# Notebook: a nanobody against the CARD domain-containing protein of Plectus sambesii

Target, CARD domain-containing protein (possibly one domain of it): MDEINKRTLQLSTEMLVNDLLLSEAGIYAEMEAIPKINELLNQVEQKEKNESRKAAVEYLLAELQQFSNAAYHIFMDAIEKTGQKDIADKIIKEIRPNAVHLVLQEKKAKSG

Starting nanobody, the first reference: EVQLVESGGGLVQAGGSLRLSCVASGITDPPLYMAWYRQPPGNERDWVATINLSGTYYADSVKGRFTVSRDNAKNTLYLQMNSLEPEDTATYYCWDDDNQIWGQGTLVTVSS

Co-folded model of the target and the binder:
């Protein structure tokens, strides 16, 4: 996925590990629309059952960065669709604008 | 070759209103996530508003005064700006989040 999408996930990681609900909110069903995601979701679900929700979220966010831009958008939509509005609000209003700003500054520095 | 062209900027007195437009061309599908940013003279770009599938989101400084909307049939994003203040003076940029592309900007000057 593109650098701004990866950066948004990276900047969101601490909050998502702390607060994102997985099986409890039904997020896996909403994420099944992501192409080629089924093996990853099986692994994430096993980590949630066998280790912890936090470990499962950490694993999901690390592996999802290898997926498409569509995967990023479907994941963000899944957060909204599962009623996790406070998480979605913080990403849209604070984290995403900051990620856009940081990546643009980094591109200017590399070009210069 | 996606292009965004903003229009509708100009000089307005404090308390006045302007409506900005952003016309997208060269796209195959209407963008799902679009935003407005602004860059005050001598400052960095600041997020103003976002529109996605779930709704609209606003920076605290413009909430209640600005309204973002879109017409997907015309591939056009709008920003209605009411109760303008001198602090709203900036170049306003349209942002296509899906394609990660900026417009060229339209200047808004609010005089006291």
């Amino acid at each position: 996925m593109d650098e701004i999408n990866k950066r948004t996930l990276q900047l969101s990681t601490e909050m998502l590990v702390n607060d994102l609900l997985l099986s409890e909110a039904g997020i896996y069903a909403e994420m099944e629309a992501i192409p080629k995601i089924n093996e990853l979701l099986n692994q994430v679900e096993q980590k949630e059952k066998n280790e912890s929700r936090k470990a499962a979220v950490e694993y999901l966010l690390a592996e999802l960065q290898q997926f498409s831009n569509a995967a990023y958008h479907i994941f963000m939509d899944a957060i909204e669709k599962t009623g996790q509005k406070d998480i979605a609000d913080k990403i849209i209003k604070e984290i995403r604008p900051n990620a856009v700003h940081l990546v643009l500054q980094e591109k200017k520095a590399k070009s210069g | 070759e996606v292009q965004l062209v903003e229009s509708g900027g100009g000089l307005v007195q404090a308390g006045g209103s302007l409506r900005l437009s952003c016309v997208a061309s060269g796209i195959t599908d209407p963008p799902l996530y679009m935003a407005w940013y602004r860059q005050p003279p001598g400052n960095e770009r600041d997020w103003v508003a976002t529109i996605n599938l779930s709704g609209t989101y606003y920076a605290d400084s413009v909430k209640g005064r600005f309204t973002v909307s879109r017409d997907n049939a015309k591939n056009t994003l709008y920003l209605q700006m009411n109760s303008l203040e001198p602090e709203d003076t900036a170049t306003y940029y349209c942002w296509d989040d899906d394609n990660q592309i900026w417009g060229q900007g339209t200047l808004v000057t609010v005089s006291s």

Residues are numbered sequentially along each chain as shown, not by an antibody scheme.

## The site

CARD domains are small helical bundles, best known for pairing with one another in cell death and inflammation signalling. In the starting model the nanobody lay mainly across target helices. Its CDR1 residue Tyr33 packed on the target's His73 and hydrogen-bonded to Asp77. From CDR2, Thr50 packed on Ile92, while Ser54 and Tyr57 hydrogen-bonded to Glu80. From CDR3, Asp97 formed a salt bridge with Arg96, Trp95 packed on Ile4 and Val100, and Gln100 reached Ile4 and Asn5. Framework residues Tyr37, Glu44, Trp47 and Trp102 covered Lys93, Pro97, Val100 and His101.

Every structure and every verdict below is a prediction model's view of the interface; nothing was measured in a laboratory.

## Gln100→Glu

This CDR3 edit came out far behind the reference in the prediction. Gln100 had packed on the target's Ile4 and hydrogen-bonded to Asn5. With Glu100 the model gave no placement firm enough to read contacts from. The target's Asp2 and Glu3 lie close by, so an added negative charge was probably unwelcome. The reference kept Gln100.

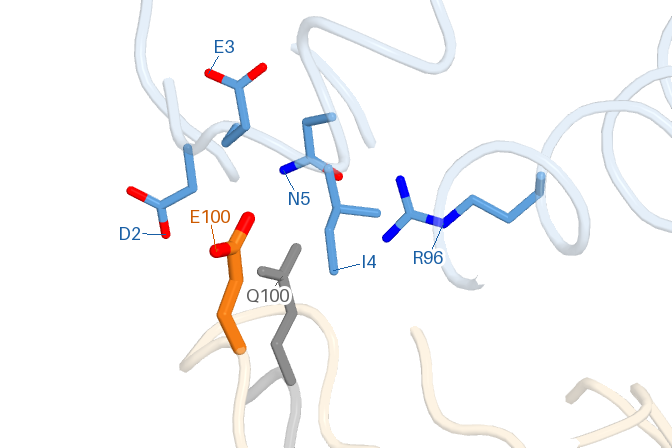
Close-up of Gln100→Glu, with the old side chain in gray, the new one in orange and target residues Asp2, Glu3, Ile4, Asn5 and Arg96 in blue. These views use one predicted model apiece and draw its polar contacts as dashes; only those that persist from model to model count as bonds in the text.

## Asp97→Gly

The modelled interaction became much weaker with this edit, also in CDR3. Asp97 had paired with the target's Arg96 in a salt bridge. Glycine has no side chain to offer that positive charge, which likely accounts for at least part of the drop. No dependable pose emerged, and Asp97 stayed.

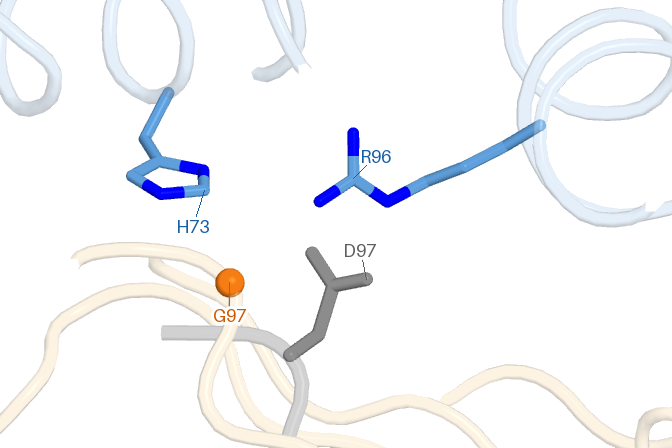
Close-up of Asp97→Gly, with target residues His73 and Arg96.

## Asp97→Asn

Asparagine at the same position also fell far behind. It is nearly the same size as aspartate and still polar, but it is neutral, so it cannot form a salt bridge with the target's Arg96. The comparison suggests that charge, more than size, mattered here. The model again lacked a reliable pose, and the reference was unchanged.

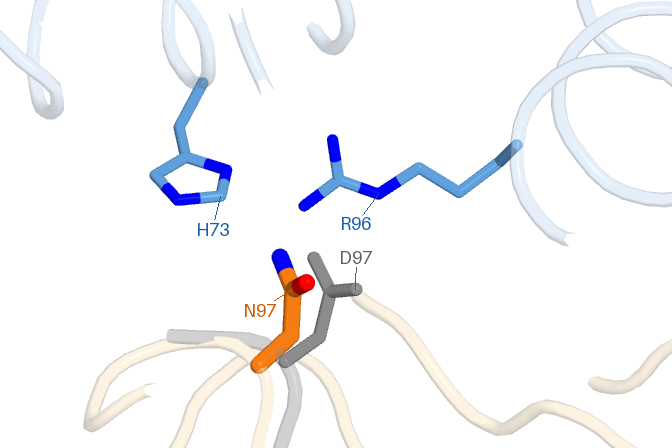
Close-up of Asp97→Asn, the variant laid onto the earlier design's pose, with target residues His73 and Arg96.

## Asp97→Trp

The variant with tryptophan came out far behind the reference. A large aromatic ring replaced the acid that had paired with the target's Arg96. Whatever surface the ring might have covered, it brought no negative charge, the likeliest reason for the loss. Its own contacts could not be read with confidence, and Asp97 was retained.

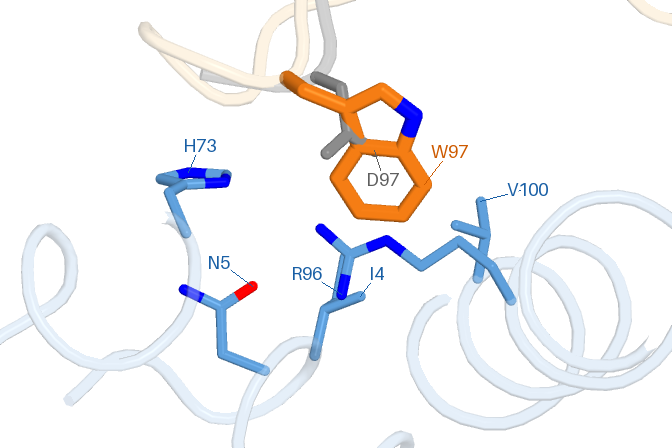
Close-up of Asp97→Trp, the variant laid onto the earlier design's pose, with target residues Ile4, Asn5, His73, Arg96 and Val100.

## Asp97→Tyr

Tyrosine too made the modelled interaction much weaker. It combines an aromatic ring with a polar hydroxyl, yet it is normally uncharged and so no substitute for the salt bridge to the target's Arg96. That missing charge is again the simplest inference. The prediction left the new side chain's position uncertain, and the reference stood.

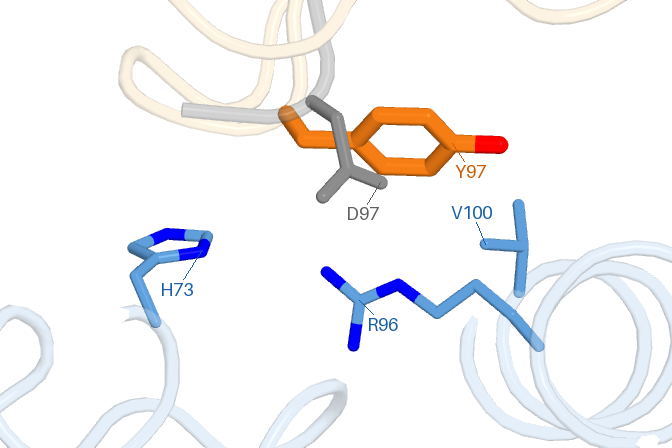
Close-up of Asp97→Tyr, the variant laid onto the earlier design's pose, with target residues His73, Arg96 and Val100.

## Asn52→Val

This CDR2 edit finished far behind in the prediction. Asn52 had sat near the target's Glu80 and Ile92 with only marginal contact. Valine could in principle suit Ile92, but it has nothing polar for Glu80. Since so little contact was there to lose, the old interface does not explain a drop this large, and the variant had no trustworthy pose to consult. Asn52 remained.

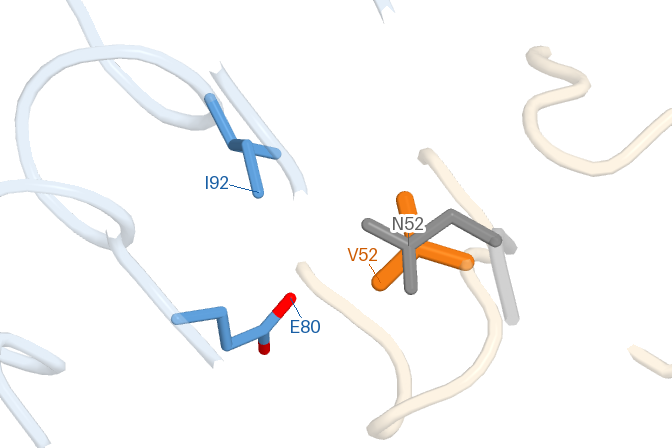
Close-up of Asn52→Val, with target residues Glu80 and Ile92.

## Tyr33→Phe

In CDR1, this edit came out behind the reference, by a plain margin. Tyr33 had packed on the target's His73 and hydrogen-bonded to Asp77. Phenylalanine keeps the aromatic ring but lacks the hydroxyl, so loss of the hydrogen bond to Asp77 is the likely cost. The model was not sure enough of the new arrangement to confirm it. Tyr33 stayed.

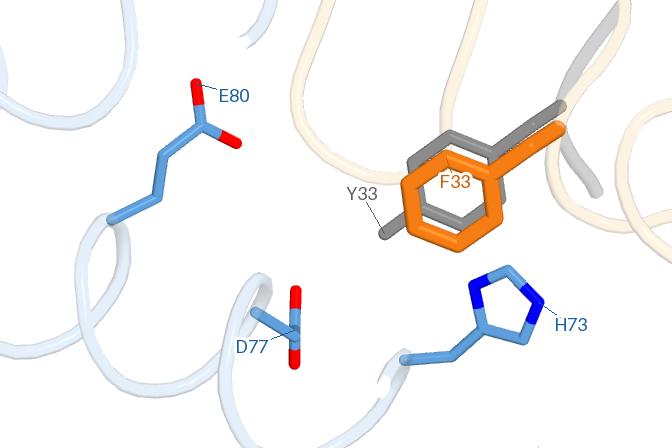
Close-up of Tyr33→Phe, with target residues His73, Asp77 and Glu80.

## Asp97→Phe

Phenylalanine in place of Asp97 left the variant far behind. The side chain is aromatic and nonpolar, with no means of replacing the salt bridge to the target's Arg96. Like the other neutral replacements at this position, it fits the inference that a negative charge was needed. No firm pose was available, and the reference still carried Asp97.

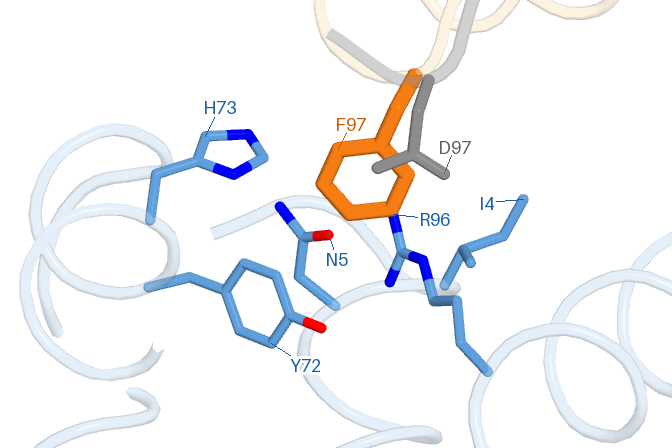
Close-up of Asp97→Phe, the variant laid onto the earlier design's pose, with target residues Ile4, Asn5, Tyr72, His73 and Arg96.

## Asn52→Arg

Arginine at position 52 came out ahead in the prediction, and the edit was carried forward into a new reference. Where Asn52 had made only marginal contact, Arg52 formed salt bridges with the target's Asp77 and Glu80 and packed on Ile92. A long, positively charged side chain plausibly suits this acidic pair. Elsewhere, the binder's Asp97 gained packing on His73, while Trp95 lost its packing on Val100 but kept Ile4.

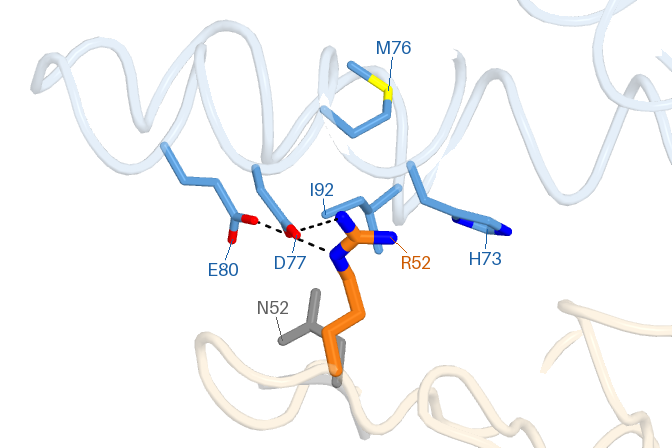
Close-up of Asn52→Arg, with target residues His73, Met76, Asp77, Glu80 and Ile92.

## Arg52→Tyr

Compared with the Arg52 reference, this variant came out behind. Tyr52 hydrogen-bonded to the target's His73 and packed on His73, Met76 and Ile92, but the salt bridges to Asp77 and Glu80 were gone. More packing apparently did not make up for the lost charge pairing.

Neighbors shifted as well. The binder's Tyr33 gave up His73 and Asp77 for Arg96, Tyr37 lost Val100, and Leu32 gained His73. Arg52 was kept.

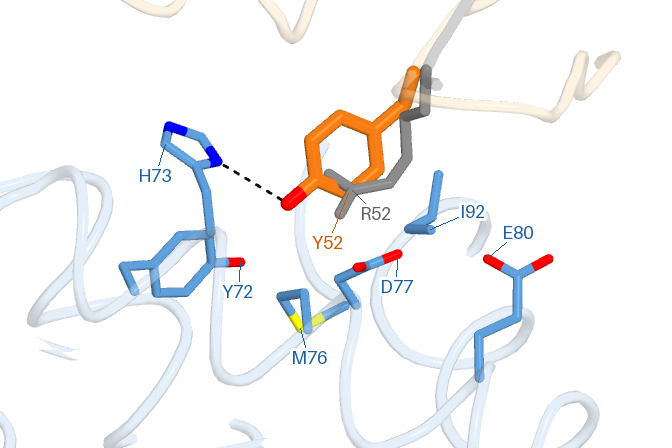
Close-up of Arg52→Tyr, with target residues Tyr72, His73, Met76, Asp77, Glu80 and Ile92.

## Tyr33→Phe, alongside Arg52

Repeated on the Arg52 reference, this edit came out far behind. Tyr33 had again packed on the target's His73 and hydrogen-bonded to Asp77; Phe33 held no steady contact with the target. The binder's Asp97 also lost its packing on His73. A missing hydroxyl fits both trials of this edit, and here the ring did not hold its place without it. Tyr33 remained.

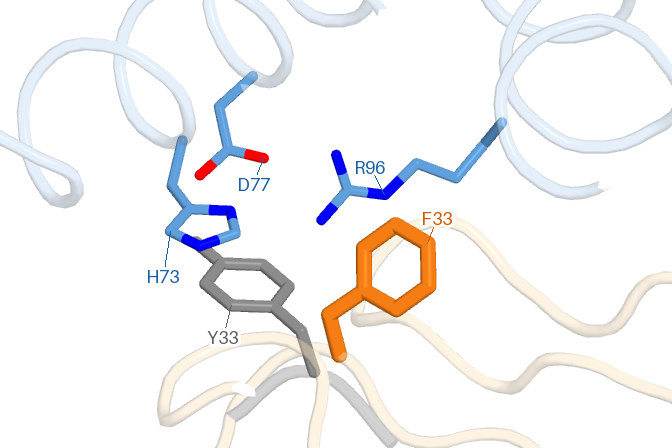
Close-up of Tyr33→Phe in the Arg52 design, with target residues His73, Asp77 and Arg96.

## Trp95→Ile

This CDR3 variant came out behind the reference. Trp95 had packed on the target's Ile4, whereas Ile95 made no lasting contact. Isoleucine is nonpolar too, but smaller and not aromatic, so it probably covered too little surface. Two contacts away from the edit also vanished: the salt bridge from Arg52 to Glu80 and the hydrogen bond from Gln100 to Asn5. Trp95 was retained.

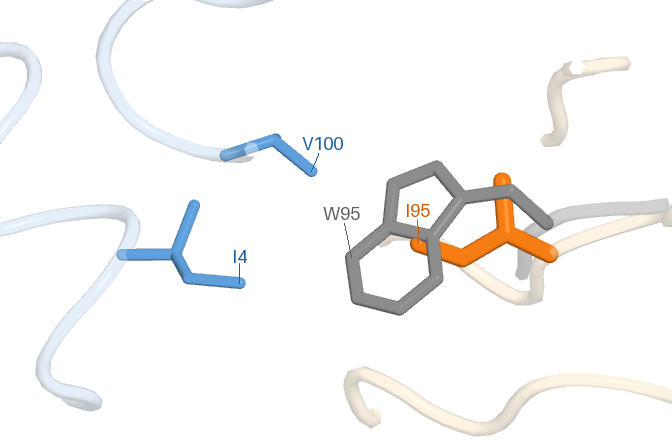
Close-up of Trp95→Ile, with target residues Ile4 and Val100.

## Gln100→Leu

The modelled interaction grew stronger with leucine here, and the edit joined Arg52 in the reference. The contacts at the position itself do not explain this: Gln100 had packed on the target's Asp2 and Ile4 and hydrogen-bonded to Asn5, while Leu100 packed only on Asp2.

The gains lay elsewhere in the binder. Tyr37 packed on Pro97, Asp60 formed a salt bridge with Lys93, and Trp95 regained Val100. Whether those changes produced the better result is uncertain.

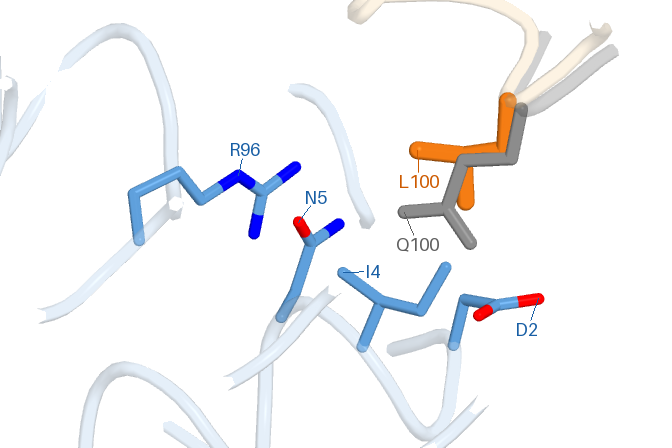
Close-up of Gln100→Leu, with target residues Asp2, Ile4, Asn5 and Arg96.

## Thr50→Asp

This CDR2 edit came out far behind the reference. Thr50 had packed on the target's Ile92. Aspartate is of similar size but charged, and a charge set against a nonpolar side chain is a likely reason for the drop. The model offered no convincing pose to check this against, and Thr50 stayed.

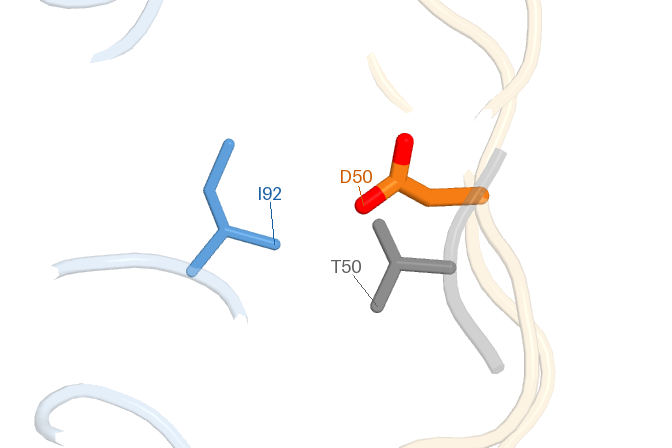
Close-up of Thr50→Asp, with target residue Ile92.

## Arg52→Met

Methionine made the modelled interaction much weaker. Arg52 had bridged the target's Asp77 and Glu80, hydrogen-bonded to His73 and packed on Ile92. Met52 packed on Met76, Asp77 and Ile92, but being uncharged it could form no salt bridge, the probable main loss.

Other binder contacts moved too. Ser54 lost Glu80, Tyr57 and Asp60 lost Lys93, and Lys63 came near Lys93, like charge facing like. Asp97 gained a hydrogen bond to His73, and Trp102 gained packing on Leu104. Arg52 stayed in the reference.

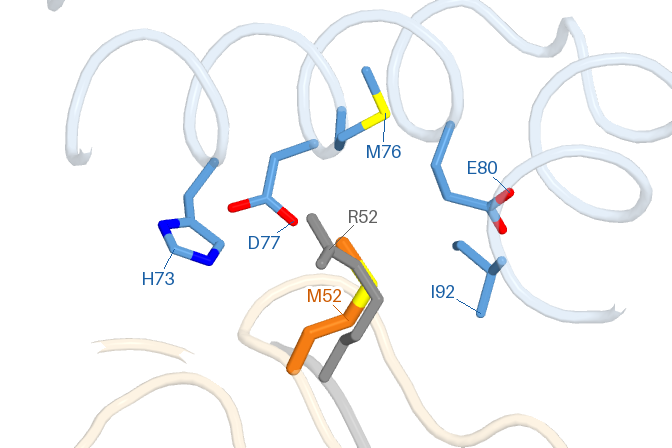
Close-up of Arg52→Met, with target residues His73, Met76, Asp77, Glu80 and Ile92.

## Asp98→Ser

Serine at this CDR3 position left the prediction essentially level with the reference. Asp98 had made only faint contact with the target's His73, and Ser98 did the same, which fits the absence of a clear change. Arg52 gained packing on Glu80, while Tyr37 lost Pro97 and Trp95 lost Val100. The edit was not carried forward.

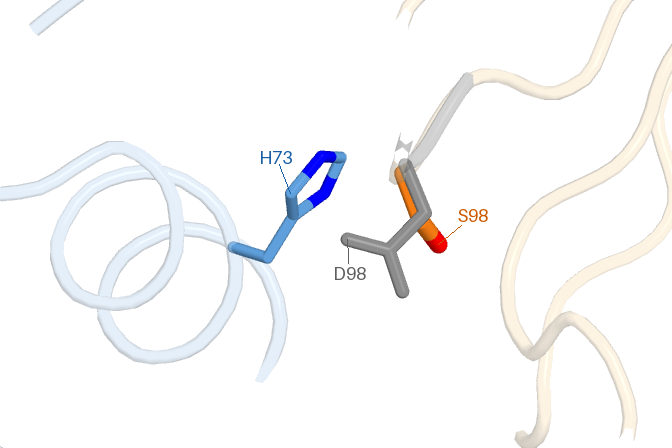
Close-up of Asp98→Ser, with target residue His73.

## Leu100→Glu

Glutamate in place of Leu100 came out far behind. It packed on the target's Asp2 and Ile4, touching more than Leu100 had, but its negative charge sat close to that of Asp2. Repulsion there is a reasonable inference, and it agrees with the earlier glutamate trial at this position.

The binder's Arg52 also lost its salt bridge to Glu80, though its side chain gained a hydrogen bond to the backbone of His73. Tyr33 lost packing on Asp77, and Tyr37 lost Pro97. Leu100 was kept.

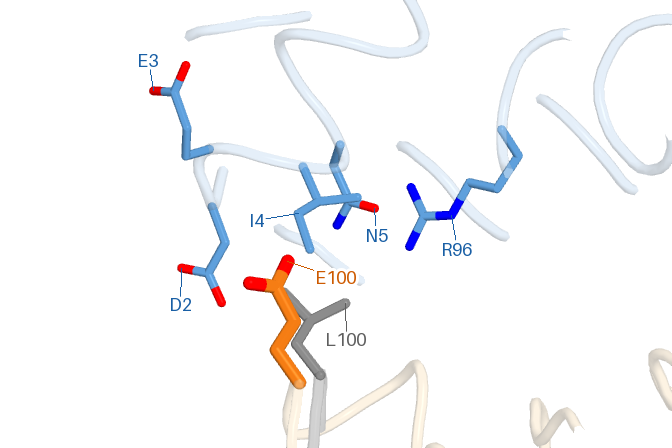
Close-up of Leu100→Glu, with target residues Asp2, Glu3, Ile4, Asn5 and Arg96.

## Asn99→Arg

This CDR3 edit came out ahead of the reference and was carried forward. Neither Asn99 nor Arg99 held a steady contact with the target, so direct contact does not explain the gain.

Changes appeared around it in the binder. Arg52's side chain hydrogen-bonded to the backbone of His73, Asp97's backbone hydrogen-bonded to Arg96, and Asp98 packed on His73, while Tyr37 lost Pro97. The Arg52 contact had also appeared in the much weaker Leu100→Glu variant, so it is poor evidence by itself.

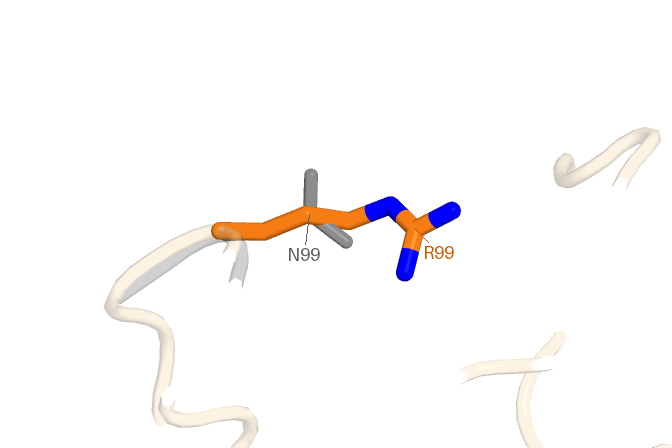
Close-up of Asn99→Arg, with no target residue close enough to be drawn.

## The final design

The best design overall carried Asn52→Arg/Asn99→Arg/Gln100→Leu and came out far ahead of the starting nanobody in the prediction, with a confidently modelled interface.

Final nanobody: EVQLVESGGGLVQAGGSLRLSCVASGITDPPLYMAWYRQPPGNERDWVATIRLSGTYYADSVKGRFTVSRDNAKNTLYLQMNSLEPEDTATYYCWDDDRLIWGQGTLVTVSS

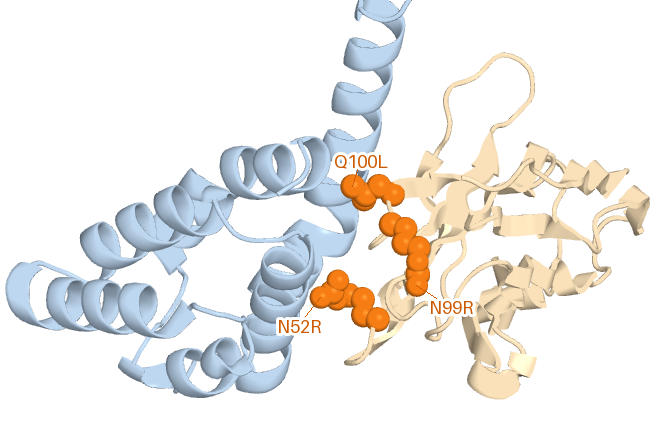
The whole final complex, with the target in pale blue, the binder in pale orange and the side chains that differ from the start as orange spheres.

## What this target wants from a binder

The predictions favor matching charge to charge across this site. At position 97, a negatively charged side chain should face the target's Arg96: glycine, asparagine, tryptophan, tyrosine and phenylalanine all fell far behind aspartate. Glutamate was never tried there. At position 52, the predictions favor a long, positively charged side chain that can reach Asp77 and Glu80. Arginine outdid asparagine directly, and both tyrosine and methionine lost ground when they replaced it, despite packing well.

Position 33 calls for an aromatic ring with a hydroxyl, able to pack on His73 and hydrogen-bond to Asp77; phenylalanine lost in both settings. Position 95 favors a broad aromatic side chain against Ile4, at least over isoleucine. Position 50 favors a small, uncharged residue beside Ile92, judging from the single aspartate trial.

At position 100, the predictions favor leucine over glutamine, though the contacts do not show clearly why. Glutamate should be avoided there, since it fell far behind both, close to the acidic start of the target chain. Arginine at position 99 helped for reasons the contacts leave open, and position 98 seems to tolerate serine.

The framework residues Tyr37, Glu44, Trp47 and Trp102 also touch the target in the final model, on Lys93, Pro97, Val100 and His101. None of them was varied, so their importance remains untested even in prediction.